Editing a nanobody against a Bacteroidota dehydratase

This site sets an awkward chemical problem: aliphatic side chains lie where a strand meets a helix, with acidic residues close by. A binder has to cover greasy surface without stripping water from charges it cannot pair. The target is the (3R)-hydroxymyristoyl-[acyl-carrier-protein] dehydratase from Bacteroidota, and the binder is a 118-residue nanobody. All structures and outcomes here are computed rather than measured, so real binding may differ.

Target sequence: MLEDFYTLNEIQSLGEGKYTCYISLNPLHPIFKGHFPNNPITPGVCMLQIIKDITEGITHKELFLSKTANVKFMALINPNTSSELTLQLELTEQPDAIVVKNITSFGDTVALKLTNTYKLC

Starting nanobody: QVQLQESGGGLVQAGGSLRLSCAASAALDSSYSVGWYRQAPGKERAAAAAAIIGHATVAADSVKGRFTISRDNAKNTVYLQMNSLKPEDTAVYYCAAIRLGFRPKSYWGQGTQVTVSS

A model of the two together, with the target as the first chain:
Amino acid sequence: MLEDFYTLNEIQSLGEGKYTCYISLNPLHPIFKGHFPNNPITPGVCMLQIIKDITEGITHKELFLSKTANVKFMALINPNTSSELTLQLELTEQPDAIVVKNITSFGDTVALKLTNTYKLC
Amino acid sequence: QVQLQESGGGLVQAGGSLRLSCAASAALDSSYSVGWYRQAPGKERAAAAAAIIGHATVAADSVKGRFTISRDNAKNTVYLQMNSLKPEDTAVYYCAAIRLGFRPKSYWGQGTQVTVSS
Repeated sequence: MLEDFYTLNEIQSLGEGKYTCYISLNPLHPIFKGHFPNNPITPGVCMLQIIKDITEGITHKELFLSKTANVKFMALINPNTSSELTLQLELTEQPDAIVVKNITSFGDTVALKLTNTYKLC
Repeated sequence: QVQLQESGGGLVQAGGSLRLSCAASAALDSSYSVGWYRQAPGKERAAAAAAIIGHATVAADSVKGRFTISRDNAKNTVYLQMNSLKPEDTAVYYCAAIRLGFRPKSYWGQGTQVTVSS
């Protein structure tokens, strides 16, 4: 399952819907085997699932991804060498939606920026 | 199906402590986020107080440093330790769990009343 390809280690709440989340990818997970065996990449859909899981866990709402916008892939995430990720999330709750801005990084490298709009199921 | 049953609510003076318990009818493995949500008097919706998500915990800013969430997997029980209680902590407290993944499913307890007198 997607949840066993990573571990959520810590969430720091910064107030006003802002969170810093620390995760570890499991590089041995089969989900990474489909891309270049010696230099694997983390699929974008895996990152979308992590963001959704954390958002559902924080808000405790059953969500469905309605829209992903402003997507920038700025570096590949190799789970063998860049398994320790930081997600900076900003959640804005609306009556019928949750808007989530994400910046994903490893070390000093920003790897992924996007904005997701979730609708309530 | 998961059933959740809260206990430990009651009346307490400001500055006091309470410990809430949430017994789950089945083991909540790492695919579940489990937490405490509270609905204050006059509020339409419950708001998150604290949750366990994977190996992380998160708490609302208003309770940070005062409330501690924990779990005992052997007993299928989640606890909320509430210290330094204030009158604004008065609410119905709900235990809730959400199974994360492709098709998330949420489960709610019936709630337990916490009343903090000034």

Numbering is sequential along each chain, without an antibody scheme. Initially, the binder's CDR2 lies along the target strand around Leu8, while CDR3 and nearby framework meet the stretch from target Asp53 to Glu62. Each candidate is made from the baseline, the best design so far, and compared with it.

1. The candidate carries L100H and S106H, both in CDR3. Binder Leu100 rests on target Asp53 and Glu56, and binder Ser106 hydrogen-bonds to target Glu62 through backbone and side chain. Predicted binding after these edits improves, and both enter the baseline. His100 hydrogen-bonds to target Glu56 and touches Leu2 and Asp53, whereas His106 only leans on target Glu62. Among other shifts, binder His55 gains a hydrogen bond to target Glu3 and binder Tyr37 loses one to target His60. A polar ring plausibly suits the acidic helix better than leucine, though the edits are not separated.

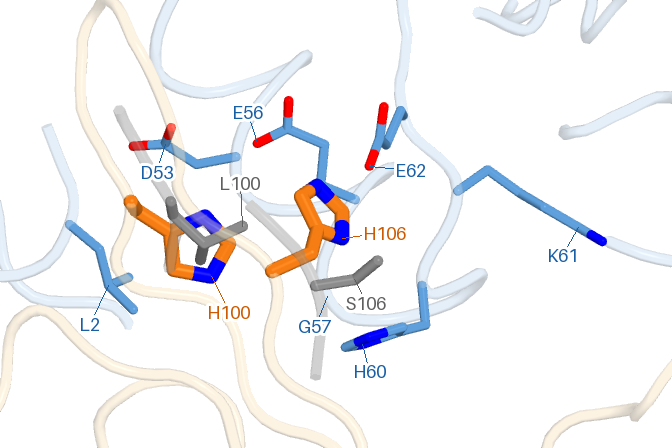
L100H and S106H near target Asp53, Glu56 and Glu62, with old side chains gray, new ones orange and target residues blue. These views use one predicted model apiece and draw its polar contacts as dashes; the text goes by what most predictions agree on, which may be fewer bonds.

2. Next come A56S in CDR2 and A96Q in CDR3. Binder Ala56 sits against target Leu8, Glu10 and Ile11, and binder Ala96 against target His60. If you make these edits, predicted binding drops sharply. The nanobody can no longer be placed reliably, so there are no new contacts to inspect. Either site may be too snug for a larger, polar group.

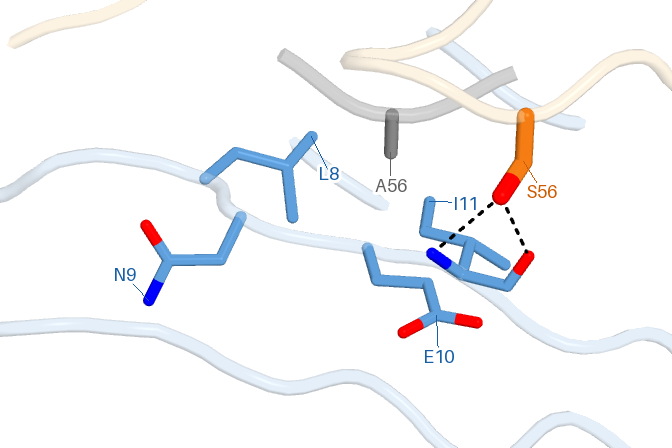
A56S beside target Leu8, Glu10 and Ile11.

3. S30G in CDR1 is paired with H106T. Binder Ser30 touches target Glu3, and binder His106 touches target Glu62. This variant's modelled engagement fades badly, with no dependable binding geometry. Glycine may loosen CDR1, or branched threonine may sit awkwardly at 106, but the cause is unresolved.

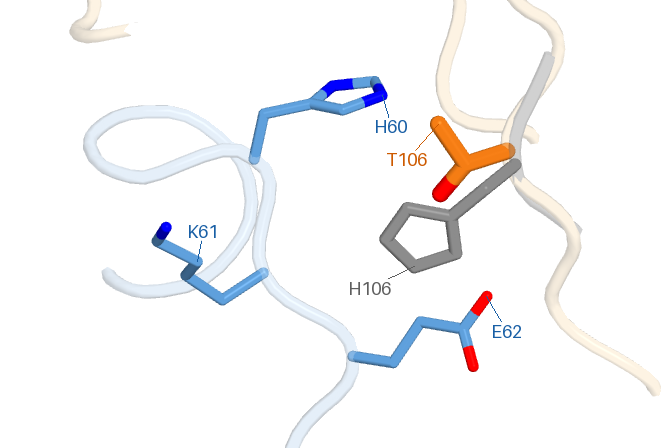
H106T overlaid on the baseline pose, near target His60, Lys61 and Glu62.

4. This candidate combines Y32I and I53F. Binder Tyr32 grazes target Leu2, while Ile53 in CDR2 nestles among target Leu2, Leu8, Ile11, Gly57 and Ile58. If these edits are made, the nanobody is expected to bind much worse. Its position becomes uncertain, perhaps because a rigid phenyl ring cannot fit the hydrophobic patch between strand and helix.

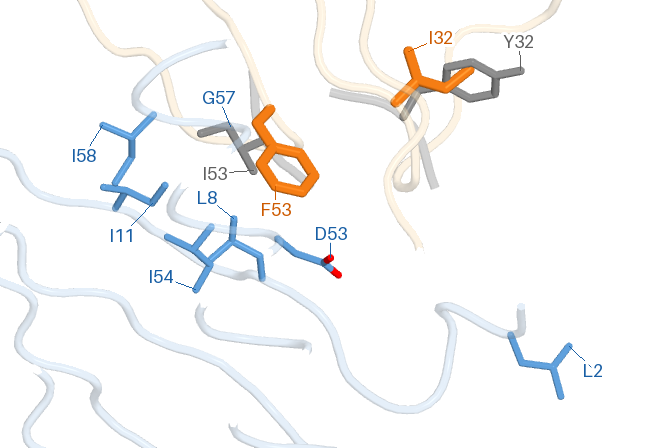
I53F and Y32I with target Leu2, Leu8, Ile11 and Ile58.

5. Here the edits are I53T and H100M. Binder Ile53 covers the hydrophobic patch, and binder His100 hydrogen-bonds to target Glu56. Put simply, the pair is predicted to make the binder stick far less tightly. No convincing complex emerges. Threonine offers less nonpolar surface and methionine cannot donate histidine's hydrogen bond, so either could be responsible.

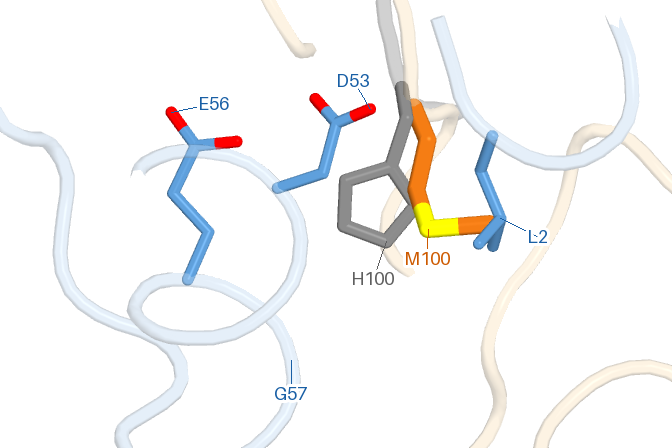
H100M superposed on the baseline pose, beside target Leu2, Asp53 and Glu56.

6. F102Y comes with H106S, which restores the starting serine. In CDR3, Phe102 contacts target Met1 and Gln49, and His106 rests on target Glu62. Assuming the binder acquires both, the complex is predicted to be more stable, and this becomes the baseline. Ser106 recovers its backbone and side-chain hydrogen bonds to target Glu62, while Tyr102 merely brushes target Lys52. The backbone of binder Gly101 switches its hydrogen bond from target Gln49 to Lys52, and binder Ile98 and Pro104 gain contact with target Lys61 and Glu62, respectively. The restored bonds are an appealing explanation, although tyrosine may help by repositioning the loop.

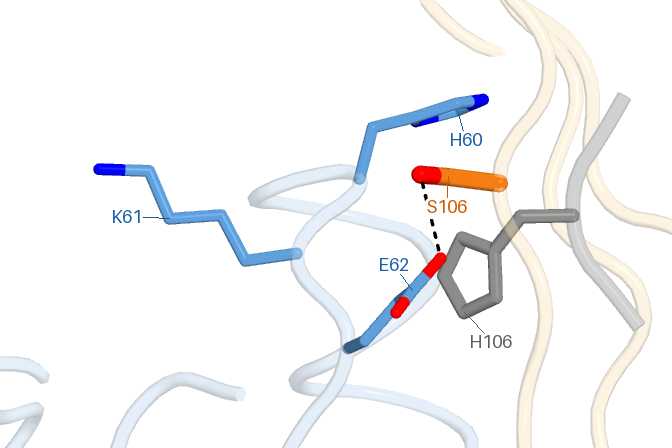
H106S next to target His60, Lys61 and Glu62.

7. The edits are S33D in CDR1 and V58A in CDR2. Binder Ser33 skims target Leu2, Gly57 and His60, and binder Val58 lies against target Ile11 and Tyr19. Computed binding after this pair is greatly reduced, and the interface is ill defined. Alanine probably gives up hydrophobic contact, while aspartate brings negative charge toward an already acidic surface.

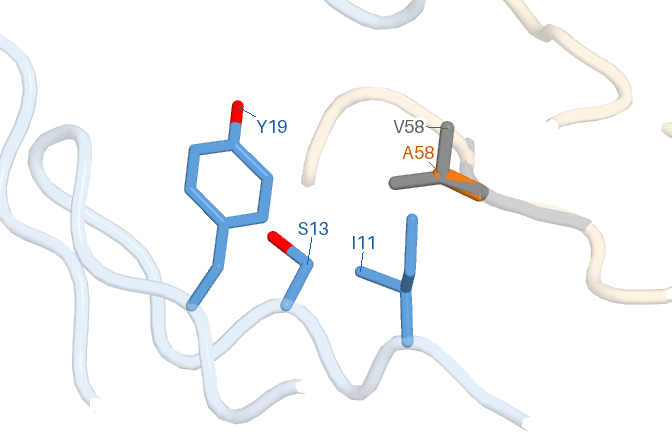
V58A laid onto the baseline pose, with target Ile11, Ser13 and Tyr19.

8. V34G accompanies I53L. Val34 in CDR1 makes no lasting target contact, whereas binder Ile53 sits on the patch around target Leu8 and Ile58. If you make both edits, expected binding goes down steeply, and no trustworthy arrangement remains. Leucine preserves hydrophobicity, so branching may matter, but glycine at 34 could equally undermine the nanobody's own fold.

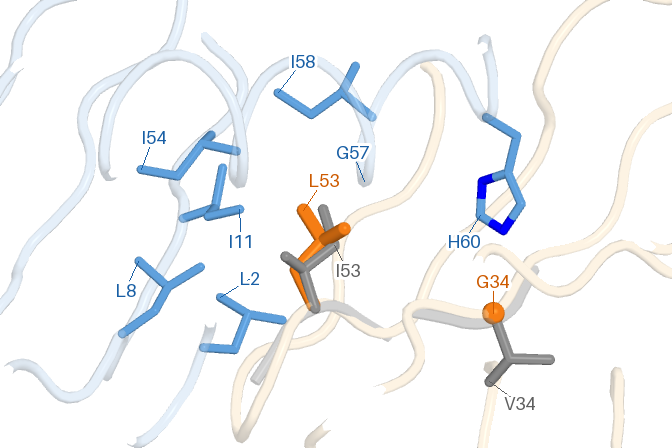
I53L and V34G placed on the baseline pose, near target Leu8, Ile11 and Ile58.

9. H100N and P104W both alter CDR3. Binder His100 contacts target Leu2, Asp53 and Glu56, and binder Pro104 lies against target Glu56 and Glu62. The variant's predicted engagement weakens severely, leaving its placement unclear. Tryptophan adds bulk and removes proline's backbone restraint, and asparagine may not reproduce the reach of the histidine ring.

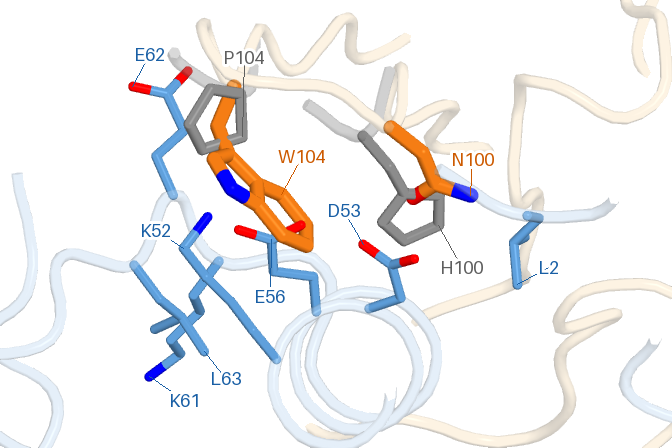
P104W and H100N overlaid on the baseline pose, by target Asp53, Glu56 and Glu62.

10. I53E and P104R introduce opposite charges. Binder Ile53 faces the target's aliphatic cluster, and binder Pro104 faces target Glu56 and Glu62. With these edits made, the nanobody is predicted to bind far worse, without a settled orientation. Arginine might seem suited to the glutamates, but any benefit could be outweighed by losing proline or burying a carboxylate at 53.

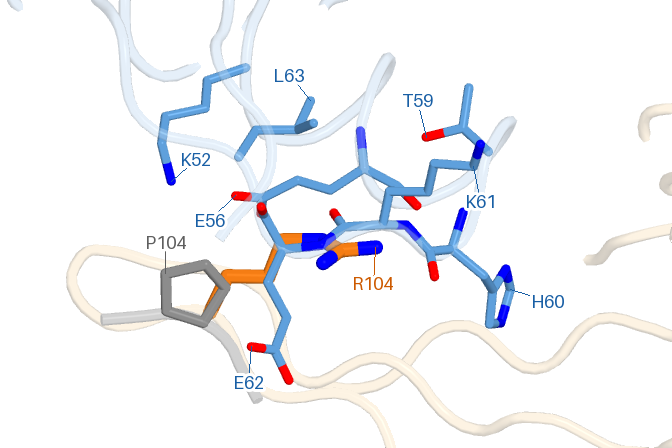
P104R superposed on the baseline pose, near target Lys52, Glu56 and Glu62.

11. This candidate has I53M and I98R. Binder Ile53 occupies the hydrophobic patch, and Ile98 in CDR3 lies across target Glu56, His60 and Lys61. In short, the modelled binder sticks much less tightly, and its contacts cannot be trusted. Flexible methionine may fill the patch less well, and arginine may be crowded or repelled near target Lys61.

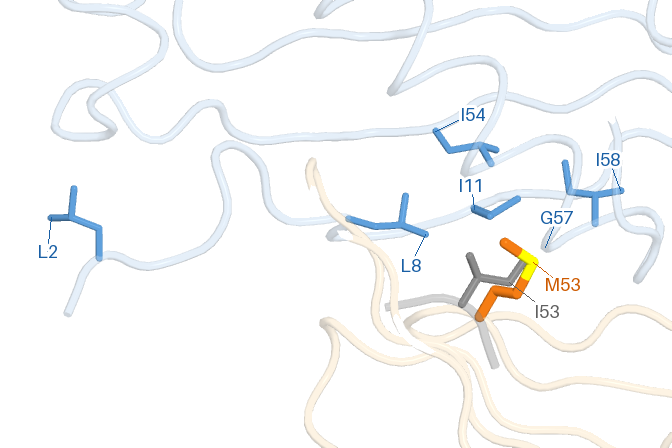
I53M among target Leu2, Leu8, Ile11 and Ile58.

12. I53G and H55D both fall in CDR2. Alongside Ile53 on its patch, binder His55 touches target Glu3 and Thr7 and makes a backbone-to-backbone hydrogen bond with target Leu8. Assuming both edits, the complex is expected to be far less stable. No clear binding mode survives. Glycine presumably leaves the patch uncovered, and aspartate may repel target Glu3.

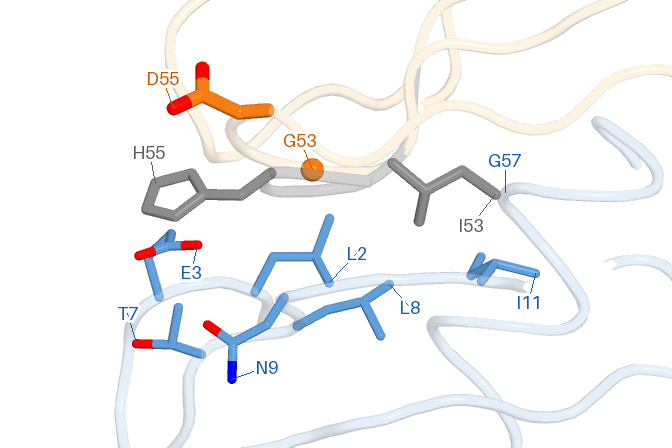
I53G and H55D laid onto the baseline pose, with target Glu3, Thr7, Leu8 and Ile11.

13. H55N is combined with H100L, a return to the starting leucine. Binder His55 rests on target Glu3 and Thr7, and binder His100 bonds to target Glu56. Predicted binding after these edits is much reduced. This time the contacts are readable: Asn55 keeps the backbone bond to target Leu8 but loses its packing. Leu100 still touches target Asp53 and Glu56, without the hydrogen bond or the Leu2 contact, and binder Ile98 parts from target Glu56. This supports a role for His100, though the loss at 55 may contribute.

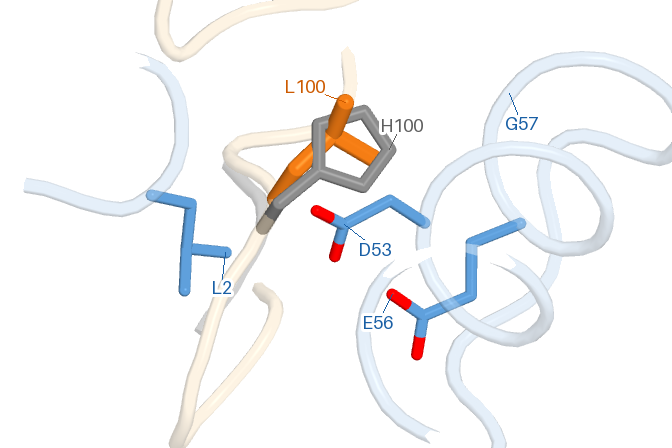
H100L beside target Leu2, Asp53 and Glu56.

14. Y32D and G35L change CDR1. Binder Tyr32 only just reaches target Leu2, and binder Gly35 has no consistent partner. If you make this pair, computed binding falls a long way, with no reliable docking. The baseline contacts do not explain it; leucine may simply lack room within the nanobody.

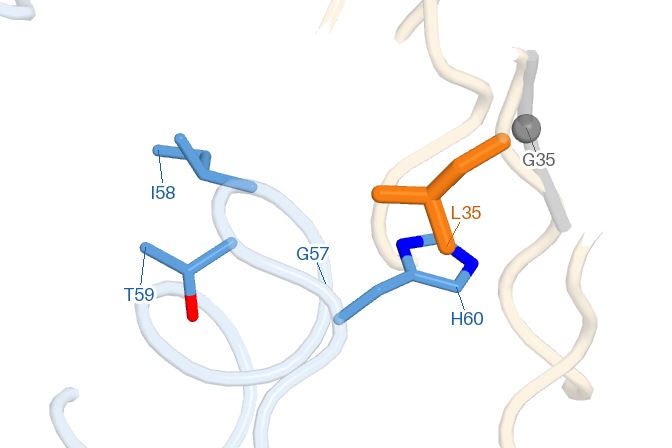
G35L placed on the baseline pose, near target Gly57, Ile58 and His60.

15. G35N and A97N put asparagine into CDR1 and CDR3. Binder Gly35 lacks steady target contact, and binder Ala97 lightly touches target His60. The variant's engagement is predicted to fade sharply, and its geometry is uncertain. With so little direct contact at stake, crowding beneath the loops is a reasonable guess.

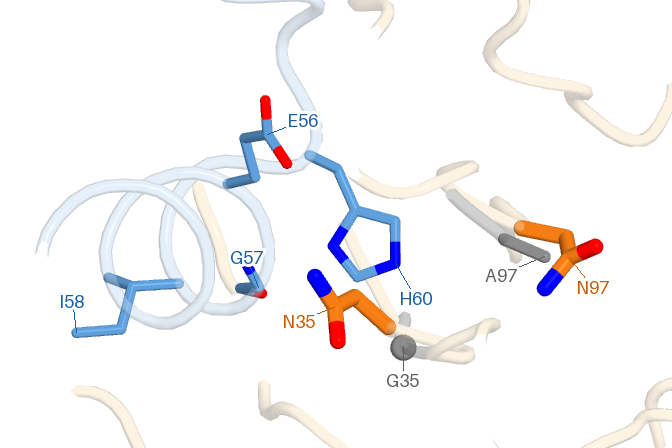
G35N and A97N overlaid on the baseline pose, by target Gly57 and His60.

16. I53T now appears with S106R. Binder Ile53 meets the cluster around target Leu8, and binder Ser106 hydrogen-bonds to target Glu62. If both are made, the binder is expected to bind much worse, and it finds no well-defined position. Threonine may weaken the hydrophobic contact, and arginine, despite its complementary charge, may be too long to stand in for serine.

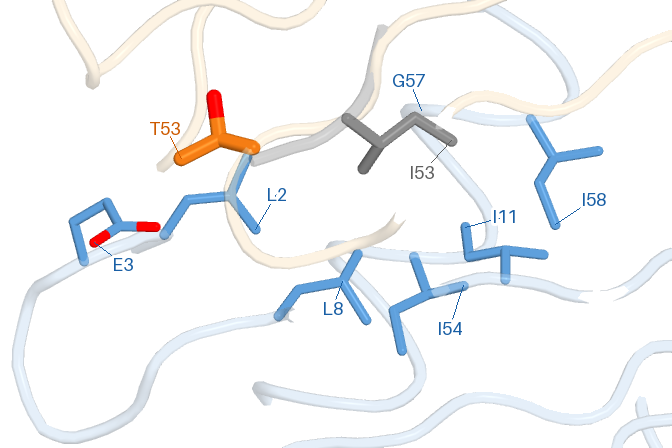
I53T superposed on the baseline pose, among target Leu2, Leu8, Ile11 and Ile58.

17. I98F and S106T enlarge CDR3 side chains. Binder Ile98 contacts target Glu56, His60 and Lys61, and binder Ser106 bonds to target Glu62. Put simply, the predicted grip is far looser. Phe98 keeps those neighbours and adds target Glu62. Thr106 retains the backbone bond to target Glu62, but its hydroxyl turns to the backbone of target His60. Binder His100 and Gly101 lose their hydrogen bonds to target Glu56 and Lys52. The added bulk probably displaces the loop, outweighing any relief as binder Arg45 moves away from the like-charged target Lys61.

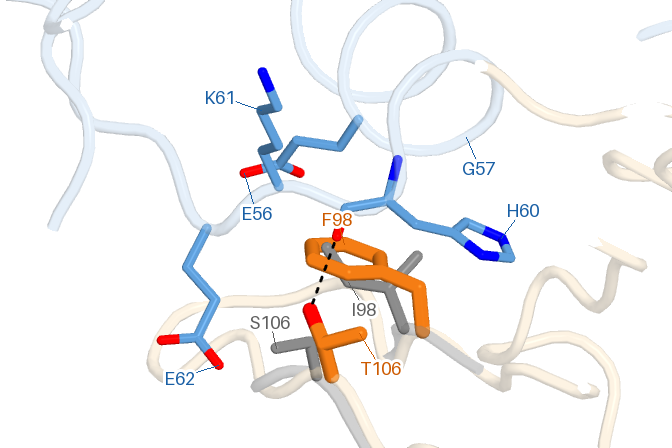
I98F and S106T with target Glu56, His60, Lys61 and Glu62.

18. A97N is paired with H100N. Binder Ala97 grazes target His60, and binder His100 meets target Leu2, Asp53 and Glu56. Should the binder acquire both, the modelled complex is far less stable and has no credible arrangement. Asparagine may crowd position 97 or fall short at 100, but neither edit is tested alone.

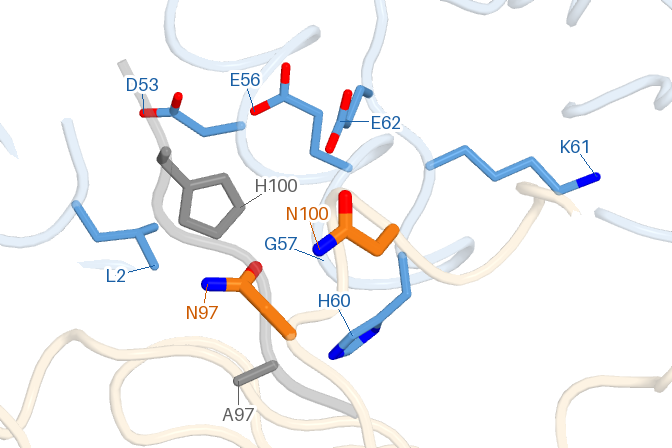
H100N and A97N laid onto the baseline pose, near target Asp53, Glu56 and His60.

The best design overall is candidate 6. It differs from the start by L100H and F102Y, with position 106 back at serine. Its predicted binding is far better than the starting nanobody's, and its interface is modelled with confidence.

Final sequence: QVQLQESGGGLVQAGGSLRLSCAASAALDSSYSVGWYRQAPGKERAAAAAAIIGHATVAADSVKGRFTISRDNAKNTVYLQMNSLKPEDTAVYYCAAIRHGYRPKSYWGQGTQVTVSS

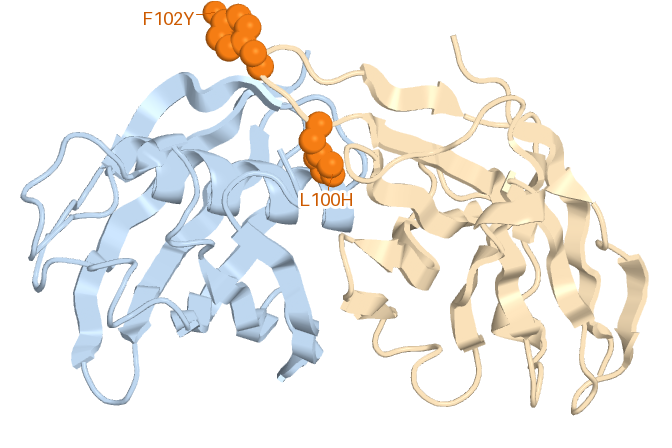
The whole final complex, with the target pale blue, the binder pale orange and side chains that differ from the start as orange spheres.

For this target, the predictions favor compact hydrophobic contact from CDR2 and closely placed hydrogen bonds from CDR3. In CDR2, that means isoleucine at 53 on the aliphatic patch, small nonpolar Ala56 and Val58 by target Ile11, and His55 pairing its backbone with target Leu8. In CDR3, they favor histidine at 100 for target Glu56 and serine at 106 for target Glu62, with Ile98 and Pro104 packed alongside. Binder Tyr37, Ala96 and Trp108 surround target His60, while the contribution of binder Tyr102 remains uncertain.

The predictions argue against replacing binder Ile53, enlarging positions 35, 96 to 98, 104 or 106, or adding acidic groups near this acidic surface. Because every candidate carries paired edits, these cautions apply most firmly to the combinations tried.